# Nanobody design review: an Actinomycetes carboxyltransferase domain-containing protein

Target sequence, possibly a single domain of the protein: MHTTAGCLVVAVQTRAELDAALDEAVDLLQPAAITEQVGISVTRLAPGRYEARLNSKVPPGVTLERWASELR

Starting nanobody (VHH): QWQLVESGGGLVQAGGSLRLSCTASGFTVSDYDTGWYRQTAGNEREWVAFINSGGDTYYADSVKGRFTISRDNAKNTVYLQMNSLKPEDTAVYYCATYERRGWRDNLYWGQGTPVTVSS

A model of the two together, with the target as the first chain:
């Protein structure tokens, strides 16, 4: 798991690892999301590689999965 | 099955008001978070107002002070009161309910109700 301010990147080999890693990533972002009054988006960057980030286009308290094409 | 039906859209002059309704069936709306989104041609849907299951409300900056989201649990309905309407508020308005599934929320959408604000 790799981090930058307001953003966490998750790279995993299996589906079981994916759900657990994304649970952890979302939990780690929640304090900042609450402080900033924004939601969290999770985007698939590539097979097995996902990004969780603070996103003002997501309502506070909500975590949405987004596709890379929606961000462009 | 879960269903959301929006109503109350129409044509209104700038400075006017409209109240949108979102009536839920197949589930109790107060058990979930609900939001109003809007969409203009060529753009993504954007959230404008949000009410969580606990009753806390949130607004996008573009509508703060003009729009109010509320819920009537007896009618299983969520409302969006839109005041001081501007031409830039012209959009199709959608109601969405959020169902938590693991780390993410799944959205369920209504069919939308169009709003046109003329100058």
């Amino acid at each position: 798991m790799h981090t930058t301010a307001g953003c966490l990147v998750v790279a995993v080999q299996t589906r079981a690892e994916l759900d657990a890693a994304l649970d952890e990533a979302v939990d780690l972002l929640q304090p900042a999301a609450i402080t900033e009054q924004v939601g969290i988006s999770v985007t698939r960057l590539a097979p097995g590689r996902y990004e969780a980030r603070l996103n003002s286009k997501v309502p506070p308290g909500v975590t949405l999965e987004r596709w890379a094409s929606e961000l462009r | 099955q879960w269903q959301l039906v929006e109503s109350g859209g129409g044509l209104v002059q700038a400075g006017g008001s409209l109240r949108l309704s979102c009536t839920a069936s197949g589930f109790t709306v107060s058990d979930y978070d609900t939001g109003w989104y809007r969409q203009t041609a060529g753009n993504e849907r954007e959230w404008v107002a949000f009410i969580n299951s606990g009753g806390d409300t949130y607004y996008a900056d573009s509508v703060k002070g003009r729009f109010t989201i509320s819920r009537d649990n007896a009618k299983n309905t969520v409302y969006l009161q839109m005041n001081s309407l501007k031409p830039e508020d012209t959009a199709v308005y959608y109601c969405a309910t959020y169902e938590r599934r693991g780390w993410r929320d799944n959205l369920y959408w209504g069919q939308g109700t169009p709003v046109t604000v003329s100058s």

The site centred on target residues S56 to E65, a loop running into a strand, with target V42 and a helix bearing target D19, L22 and D23 nearby. The nanobody's framework W47 and CDR2 residues F50 and Y58 covered the loop, while CDR3 followed the strand and reached the helix.

Numbering is sequential along each chain, and residues belong to the nanobody unless labelled as target. All structures and binding outcomes here were computed rather than measured.

## 1. D105L+L107E

D105L+L107E was predicted to be deleterious, so the starting design remained the running best. D105 had packed against target V62 and hydrogen-bonded to the backbone of target T63, while L107 touched target L64. The mutant could not be placed reliably. Leucine cannot form a side-chain hydrogen bond, a plausible cost at 105, although neither mutation was isolated.

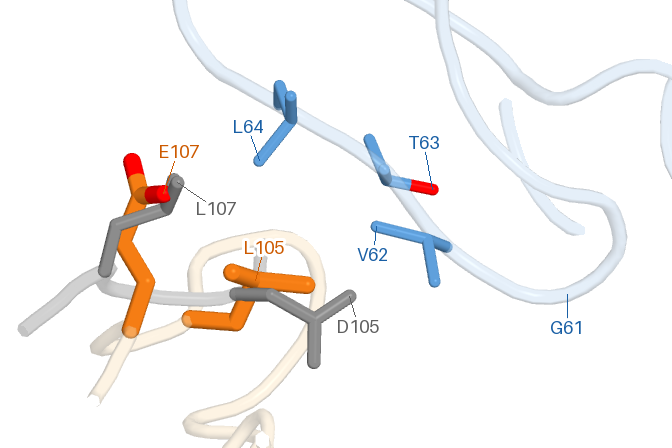
D105L+L107E, with old side chains in gray, new ones in orange and target G61, V62, T63 and L64 in blue. Each close-up shows one of several predicted models, with close polar atoms joined by dashes; a bond that most other predictions lack is treated as absent in the text.

## 2. D33I+S53G+N106D

D33I+S53G+N106D scored far above the start and became the running best. In CDR1, D33 had only grazed target V62, whereas I33 packed against target G61 and V62. Positions 53 and 106 made no lasting contact before or after. Replacing a charge beside this nonpolar patch was the likeliest source of the gain, which came even though F50 lost target V62 and L107 lost target L64.

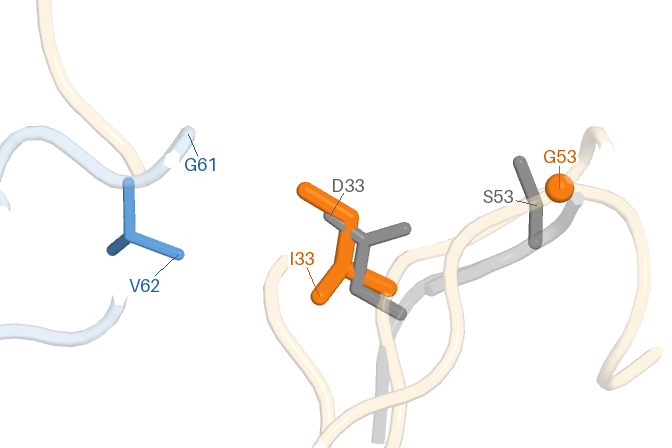
D33I+S53G, shown with target G61 and V62.

## 3. D31L+L107E

Predicted affinity was higher with D31L+L107E, and both mutations were carried forward. Position 31 stayed off the interface. E107 restored the contact with target L64, presumably through its methylene groups. Meanwhile, Y98 lost a contact with target P59, and R104 came near the like-charged target R15. These mixed changes did not fully explain the gain.

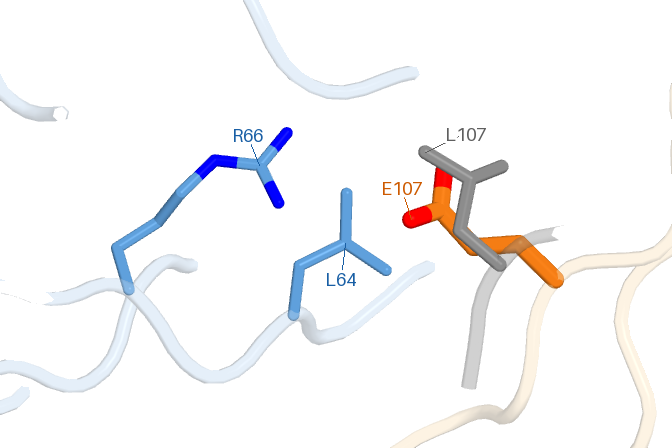
L107E, shown with target L64 and R66.

## 4. W103D+R104H+E107Y

W103D+R104H+E107Y scored far below the running best, mutant 3. W103 had packed among target D19, L22, D23, V42 and E65, hydrogen-bonding to target D19, and R104 had formed a salt bridge with target E65. No dependable binding mode emerged. Aspartate at 103 would replace a broad ring with a negative charge among acidic neighbours, and mostly uncharged histidine would probably weaken the salt bridge.

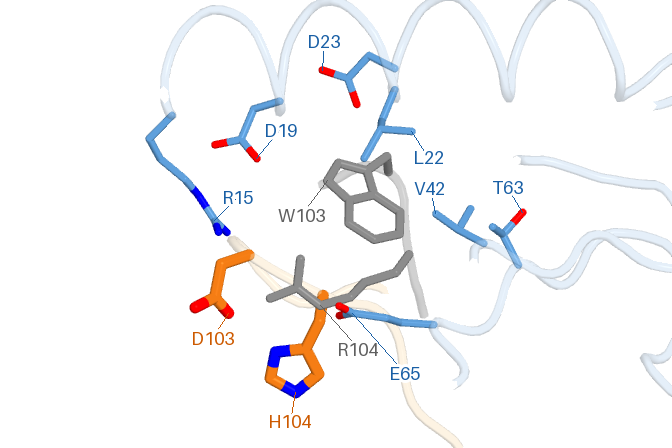
W103D+R104H laid onto the earlier design's pose, with target R15, D19, L22, D23, V42 and E65.

## 5. Y59F+Y98W+R100Y

Y59F+Y98W+R100Y was predicted to be strongly deleterious and was dropped. Y59 had no stable contact, but Y98 had rested on target V62 and L64, and R100 had hydrogen-bonded to the backbone of target G61. The mutant's placement was uncertain. Tryptophan may have crowded the strand, and tyrosine may have missed the backbone that flexible arginine reached.

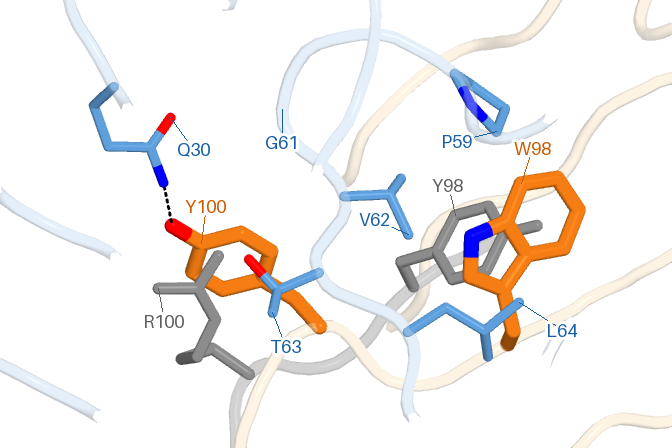
Y98W+R100Y, shown with target G61, V62, T63 and L64.

## 6. W103S+E107Y

With W103S+E107Y, predicted affinity was much lower than for the running best. The complex was not modelled with confidence, but serine is too small to span target L22, V42 and E65 as tryptophan had. Lost packing could thus explain the result without any added charge, though E107Y, beside target L64, may have contributed.

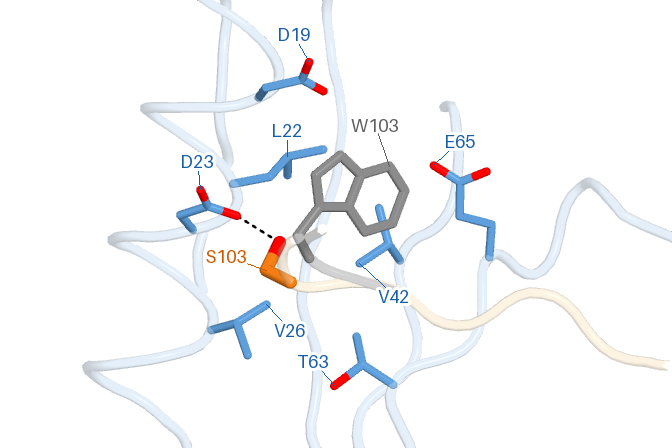
W103S, shown with target D19, L22, D23, V42 and E65.

## 7. G54D+Y58F

G54D+Y58F was predicted to be neutral, leaving the running best unchanged. Position 54 remained out of steady contact. F58 kept tyrosine's packing against target P60 but lost target Q37, suggesting that the ring on proline mattered more than the hydroxyl.

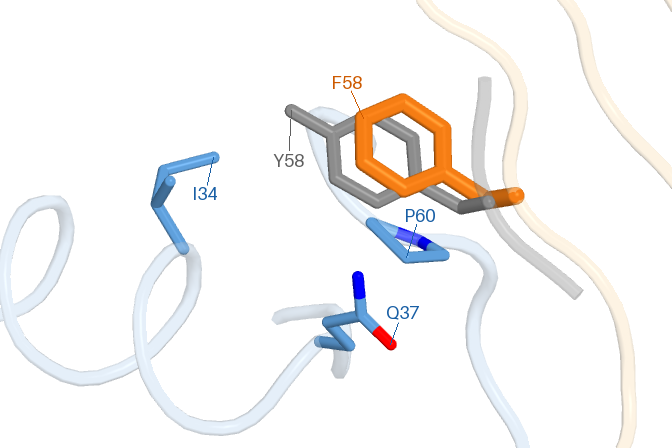
Y58F, shown with target I34, Q37 and P60.

## 8. F50R+Y58V+D105K

F50R+Y58V+D105K scored far below the running best. F50 had covered target P59, Y58 target Q37 and P60, and D105 had bonded to the backbone of target T63. The mutant found no convincing position. Removing rings from the prolines while reversing the charge at 105 probably disturbed both loop and strand contacts.

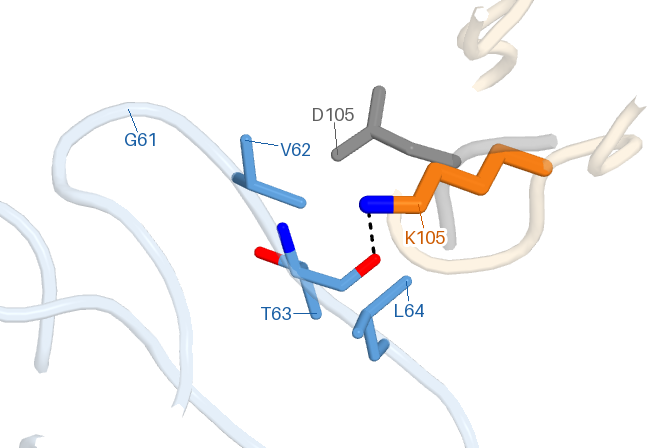
D105K, shown with target G61, V62, T63 and L64.

## 9. I33S+D105N

Predicted affinity was lower for I33S+D105N, which was not kept. N105 preserved aspartate's packing on target V62 and its hydrogen bonding to target T63. S33, however, lost target G61 and V62. F50 regained target V62, but R100 lost its bond to target G61, and E44 its salt bridge with target K57. The contacts pointed to the small, polar serine as the likelier cause.

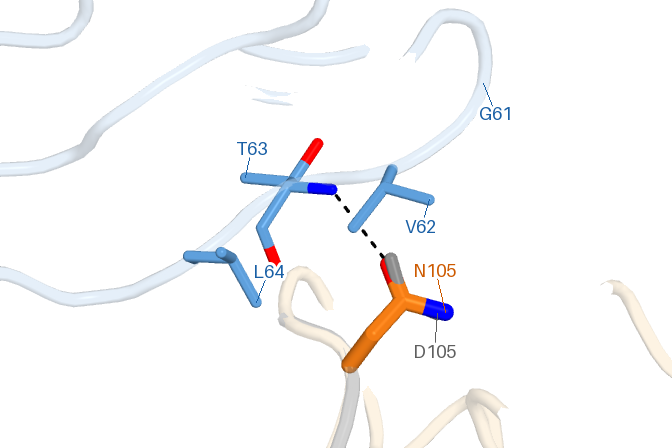
D105N, shown with target G61, V62, T63 and L64.

## 10. W103K+E107H

W103K+E107H was predicted to be strongly deleterious and was set aside. Its contacts could not be assigned reliably. Lysine might have complemented target D19, D23 and E65, but its slender chain probably could not replace the ring against target L22 and V42. The effect of histidine near target L64 could not be separated.

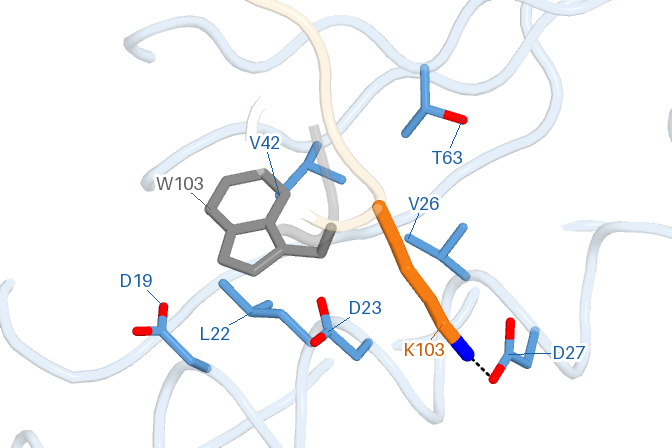
W103K, shown with target D19, L22, D23, V26 and V42.

## 11. I33P+Y58F+R104Y

I33P+Y58F+R104Y scored below the running best. F58 retained target Q37 and P60, consistent with the neutral mutant 7. P33 only brushed target V62, and Y104 traded the salt bridge with target E65 for a marginal contact with target T63. Either loss could explain the decline, which occurred despite removal of the like charge near target R15.

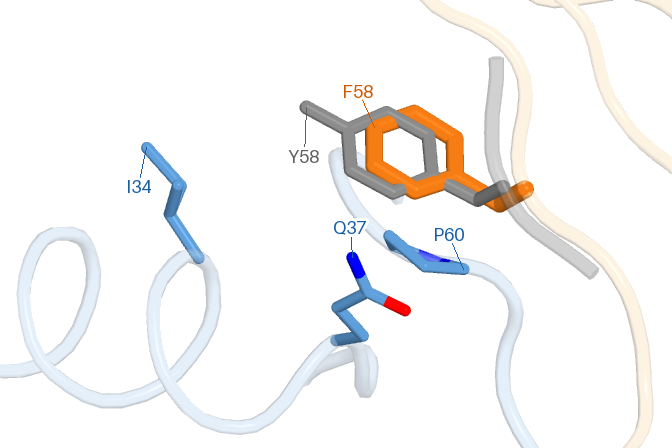
Y58F, shown with target I34, Q37 and P60.

## 12. I33Y+E107L

I33Y+E107L had lower predicted affinity and was not carried forward. Y33 kept target G61 and V62, adding packing on target P60 and a hydrogen bond to its backbone. Position 107 shifted from target L64 to target E70, and framework Y37 and R45 picked up target L71. However, Y58 lost target Q37, and W103's backbone lost its bond to target D23. The new contacts may have come at the expense of the existing fit.

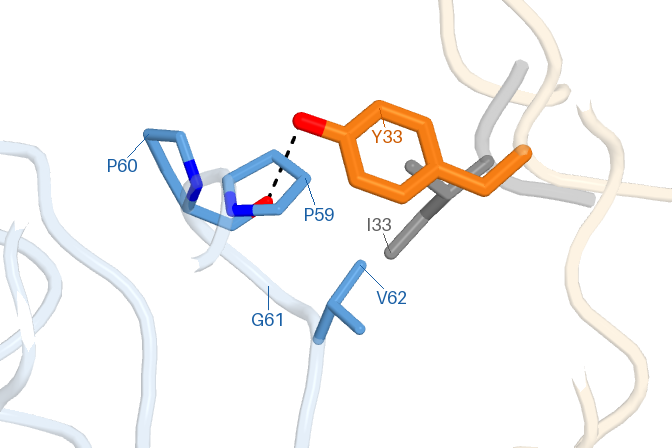
I33Y, shown with target P59, P60, G61 and V62.

## 13. R100K+R104G+D105G

R100K+R104G+D105G scored far below the running best. The original residues had made polar contacts with target G61, E65 and T63, respectively, and no trustworthy arrangement was found without them. Glycines offer no side chain for these interactions and probably loosened CDR3 next to W103. Whether lysine alone could serve at 100 remained open.

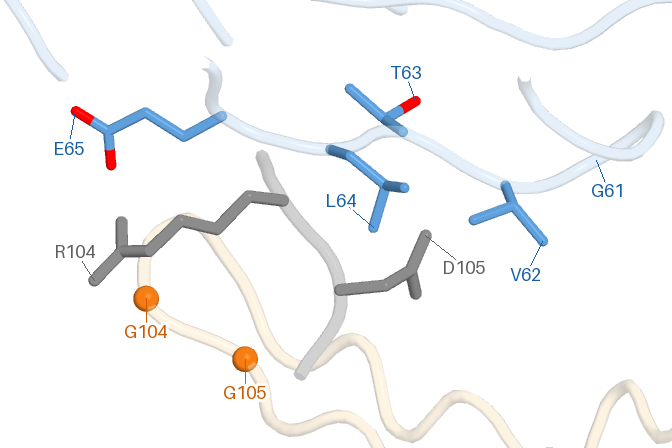
R104G+D105G laid onto the earlier design's pose, with target G61 through E65.

## 14. Y58V+W103K+R104D

Predicted affinity was far lower with Y58V+W103K+R104D, so the running best stood. The mutant's orientation was unresolved. It lacked the rings that had covered target P60 and the target helix, and aspartate at 104 would be expected to repel its former partner, target E65. Any of these could have contributed.

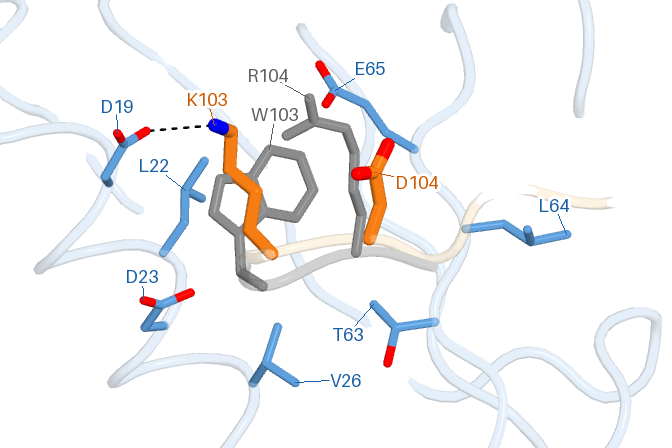
W103K+R104D, shown with target D19, L22, D23 and E65.

## 15. Y98K+W103D

Y98K+W103D was predicted to be strongly deleterious and was discarded. No reliable complex was obtained. Charged groups replaced the aromatic cover over target V62 and L64 and over target L22 and V42, which probably cost nonpolar packing at both patches.

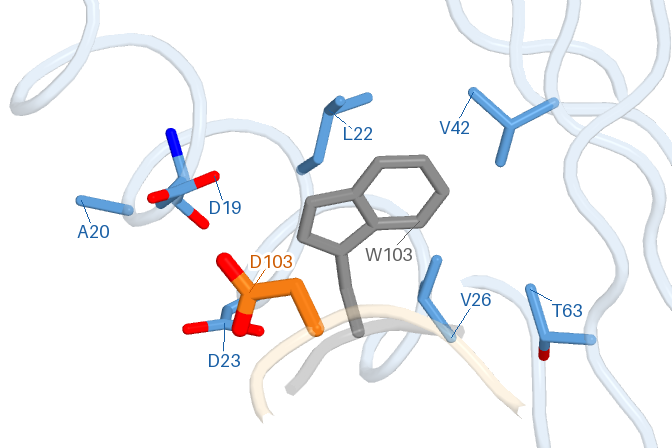
W103D laid onto the earlier design's pose, with target D19, L22, D23, V26 and V42.

## 16. Y98K+E107L

Y98K+E107L scored far below the running best. K98 still touched target V62 but lost target L64, and it hydrogen-bonded to the backbone of target G61 while R100 ceased to do so. L107 kept the contact with target L64. Loss of the tyrosine ring therefore seemed the larger problem, although E107L had also appeared in the lower-scoring mutant 12.

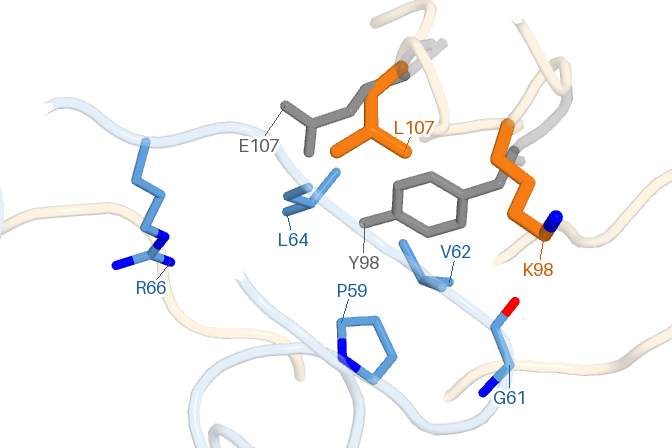
Y98K+E107L, shown with target P59, G61, V62, L64 and R66.

## 17. Y98L+R100S

For Y98L+R100S, predicted affinity was much lower, and the mutant was not retained. Its modelled placement was too uncertain to read. Leucine may have matched target V62 and L64 less well than a flat ring, and serine was probably too short to reach target G61.

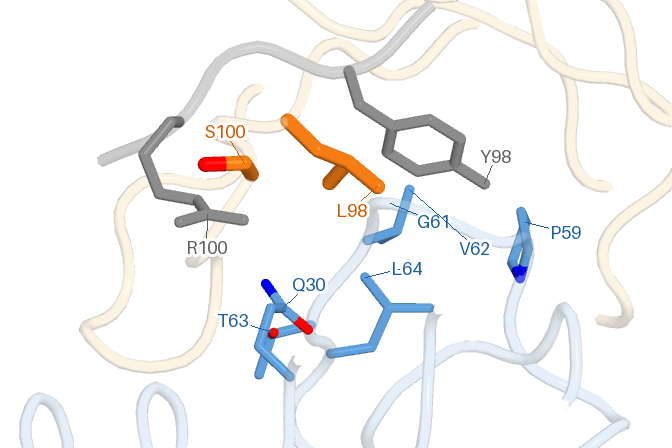
Y98L+R100S, shown with target G61, V62, T63 and L64.

## Final design and what the predictions favored

Mutant 3 was the overall best, carrying D31L+D33I+S53G+N106D+L107E. It scored far above the start, and its interface was predicted with confidence.

Final sequence: QWQLVESGGGLVQAGGSLRLSCTASGFTVSLYITGWYRQTAGNEREWVAFINGGGDTYYADSVKGRFTISRDNAKNTVYLQMNSLKPEDTAVYYCATYERRGWRDDEYWGQGTPVTVSS

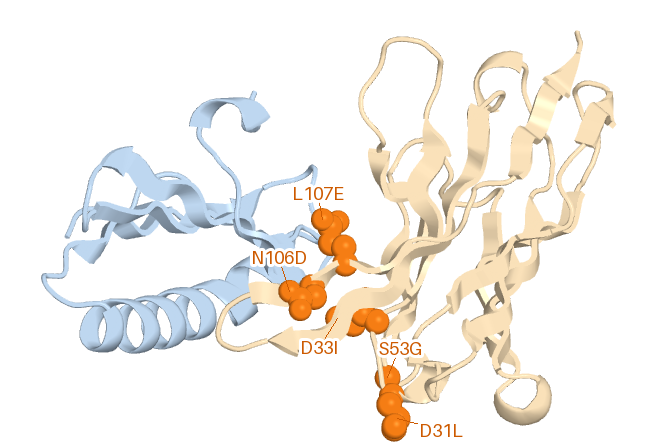
The whole final complex, with the target in pale blue, the nanobody in pale orange and side chains that differ from the start as orange spheres.

The predictions favored aromatic packing supported by hydrogen bonds to the target backbone. In CDR3, this meant tryptophan at 103 between the target's helix and strand, tyrosine at 98 over target V62 and L64, and arginine at 100 reaching target G61. Arginine at 104 paired with target E65, and a short hydrogen-bond acceptor at 105 met target T63. Aspartate filled that role, and asparagine kept the same contacts.

Along the target loop, the favored design placed Y37, W47, F50 and Y58 around target P59 and P60, with E44 opposite target K57. Phenylalanine appeared tolerable at 58. Isoleucine at 33 and glutamate at 107 accompanied the gains, though every mutant combined mutations, so individual preferences remained inferences.

The predictions disfavored mutants with small or charged residues at 103, replacements for Y98 or R100, loss of the positive charge at 104, or leucine, lysine or glycine at 105. Aspartate, serine, proline and tyrosine at 33 all occurred in lower-scoring designs, and extra contacts near the target's C-terminus did not bring higher predicted affinity.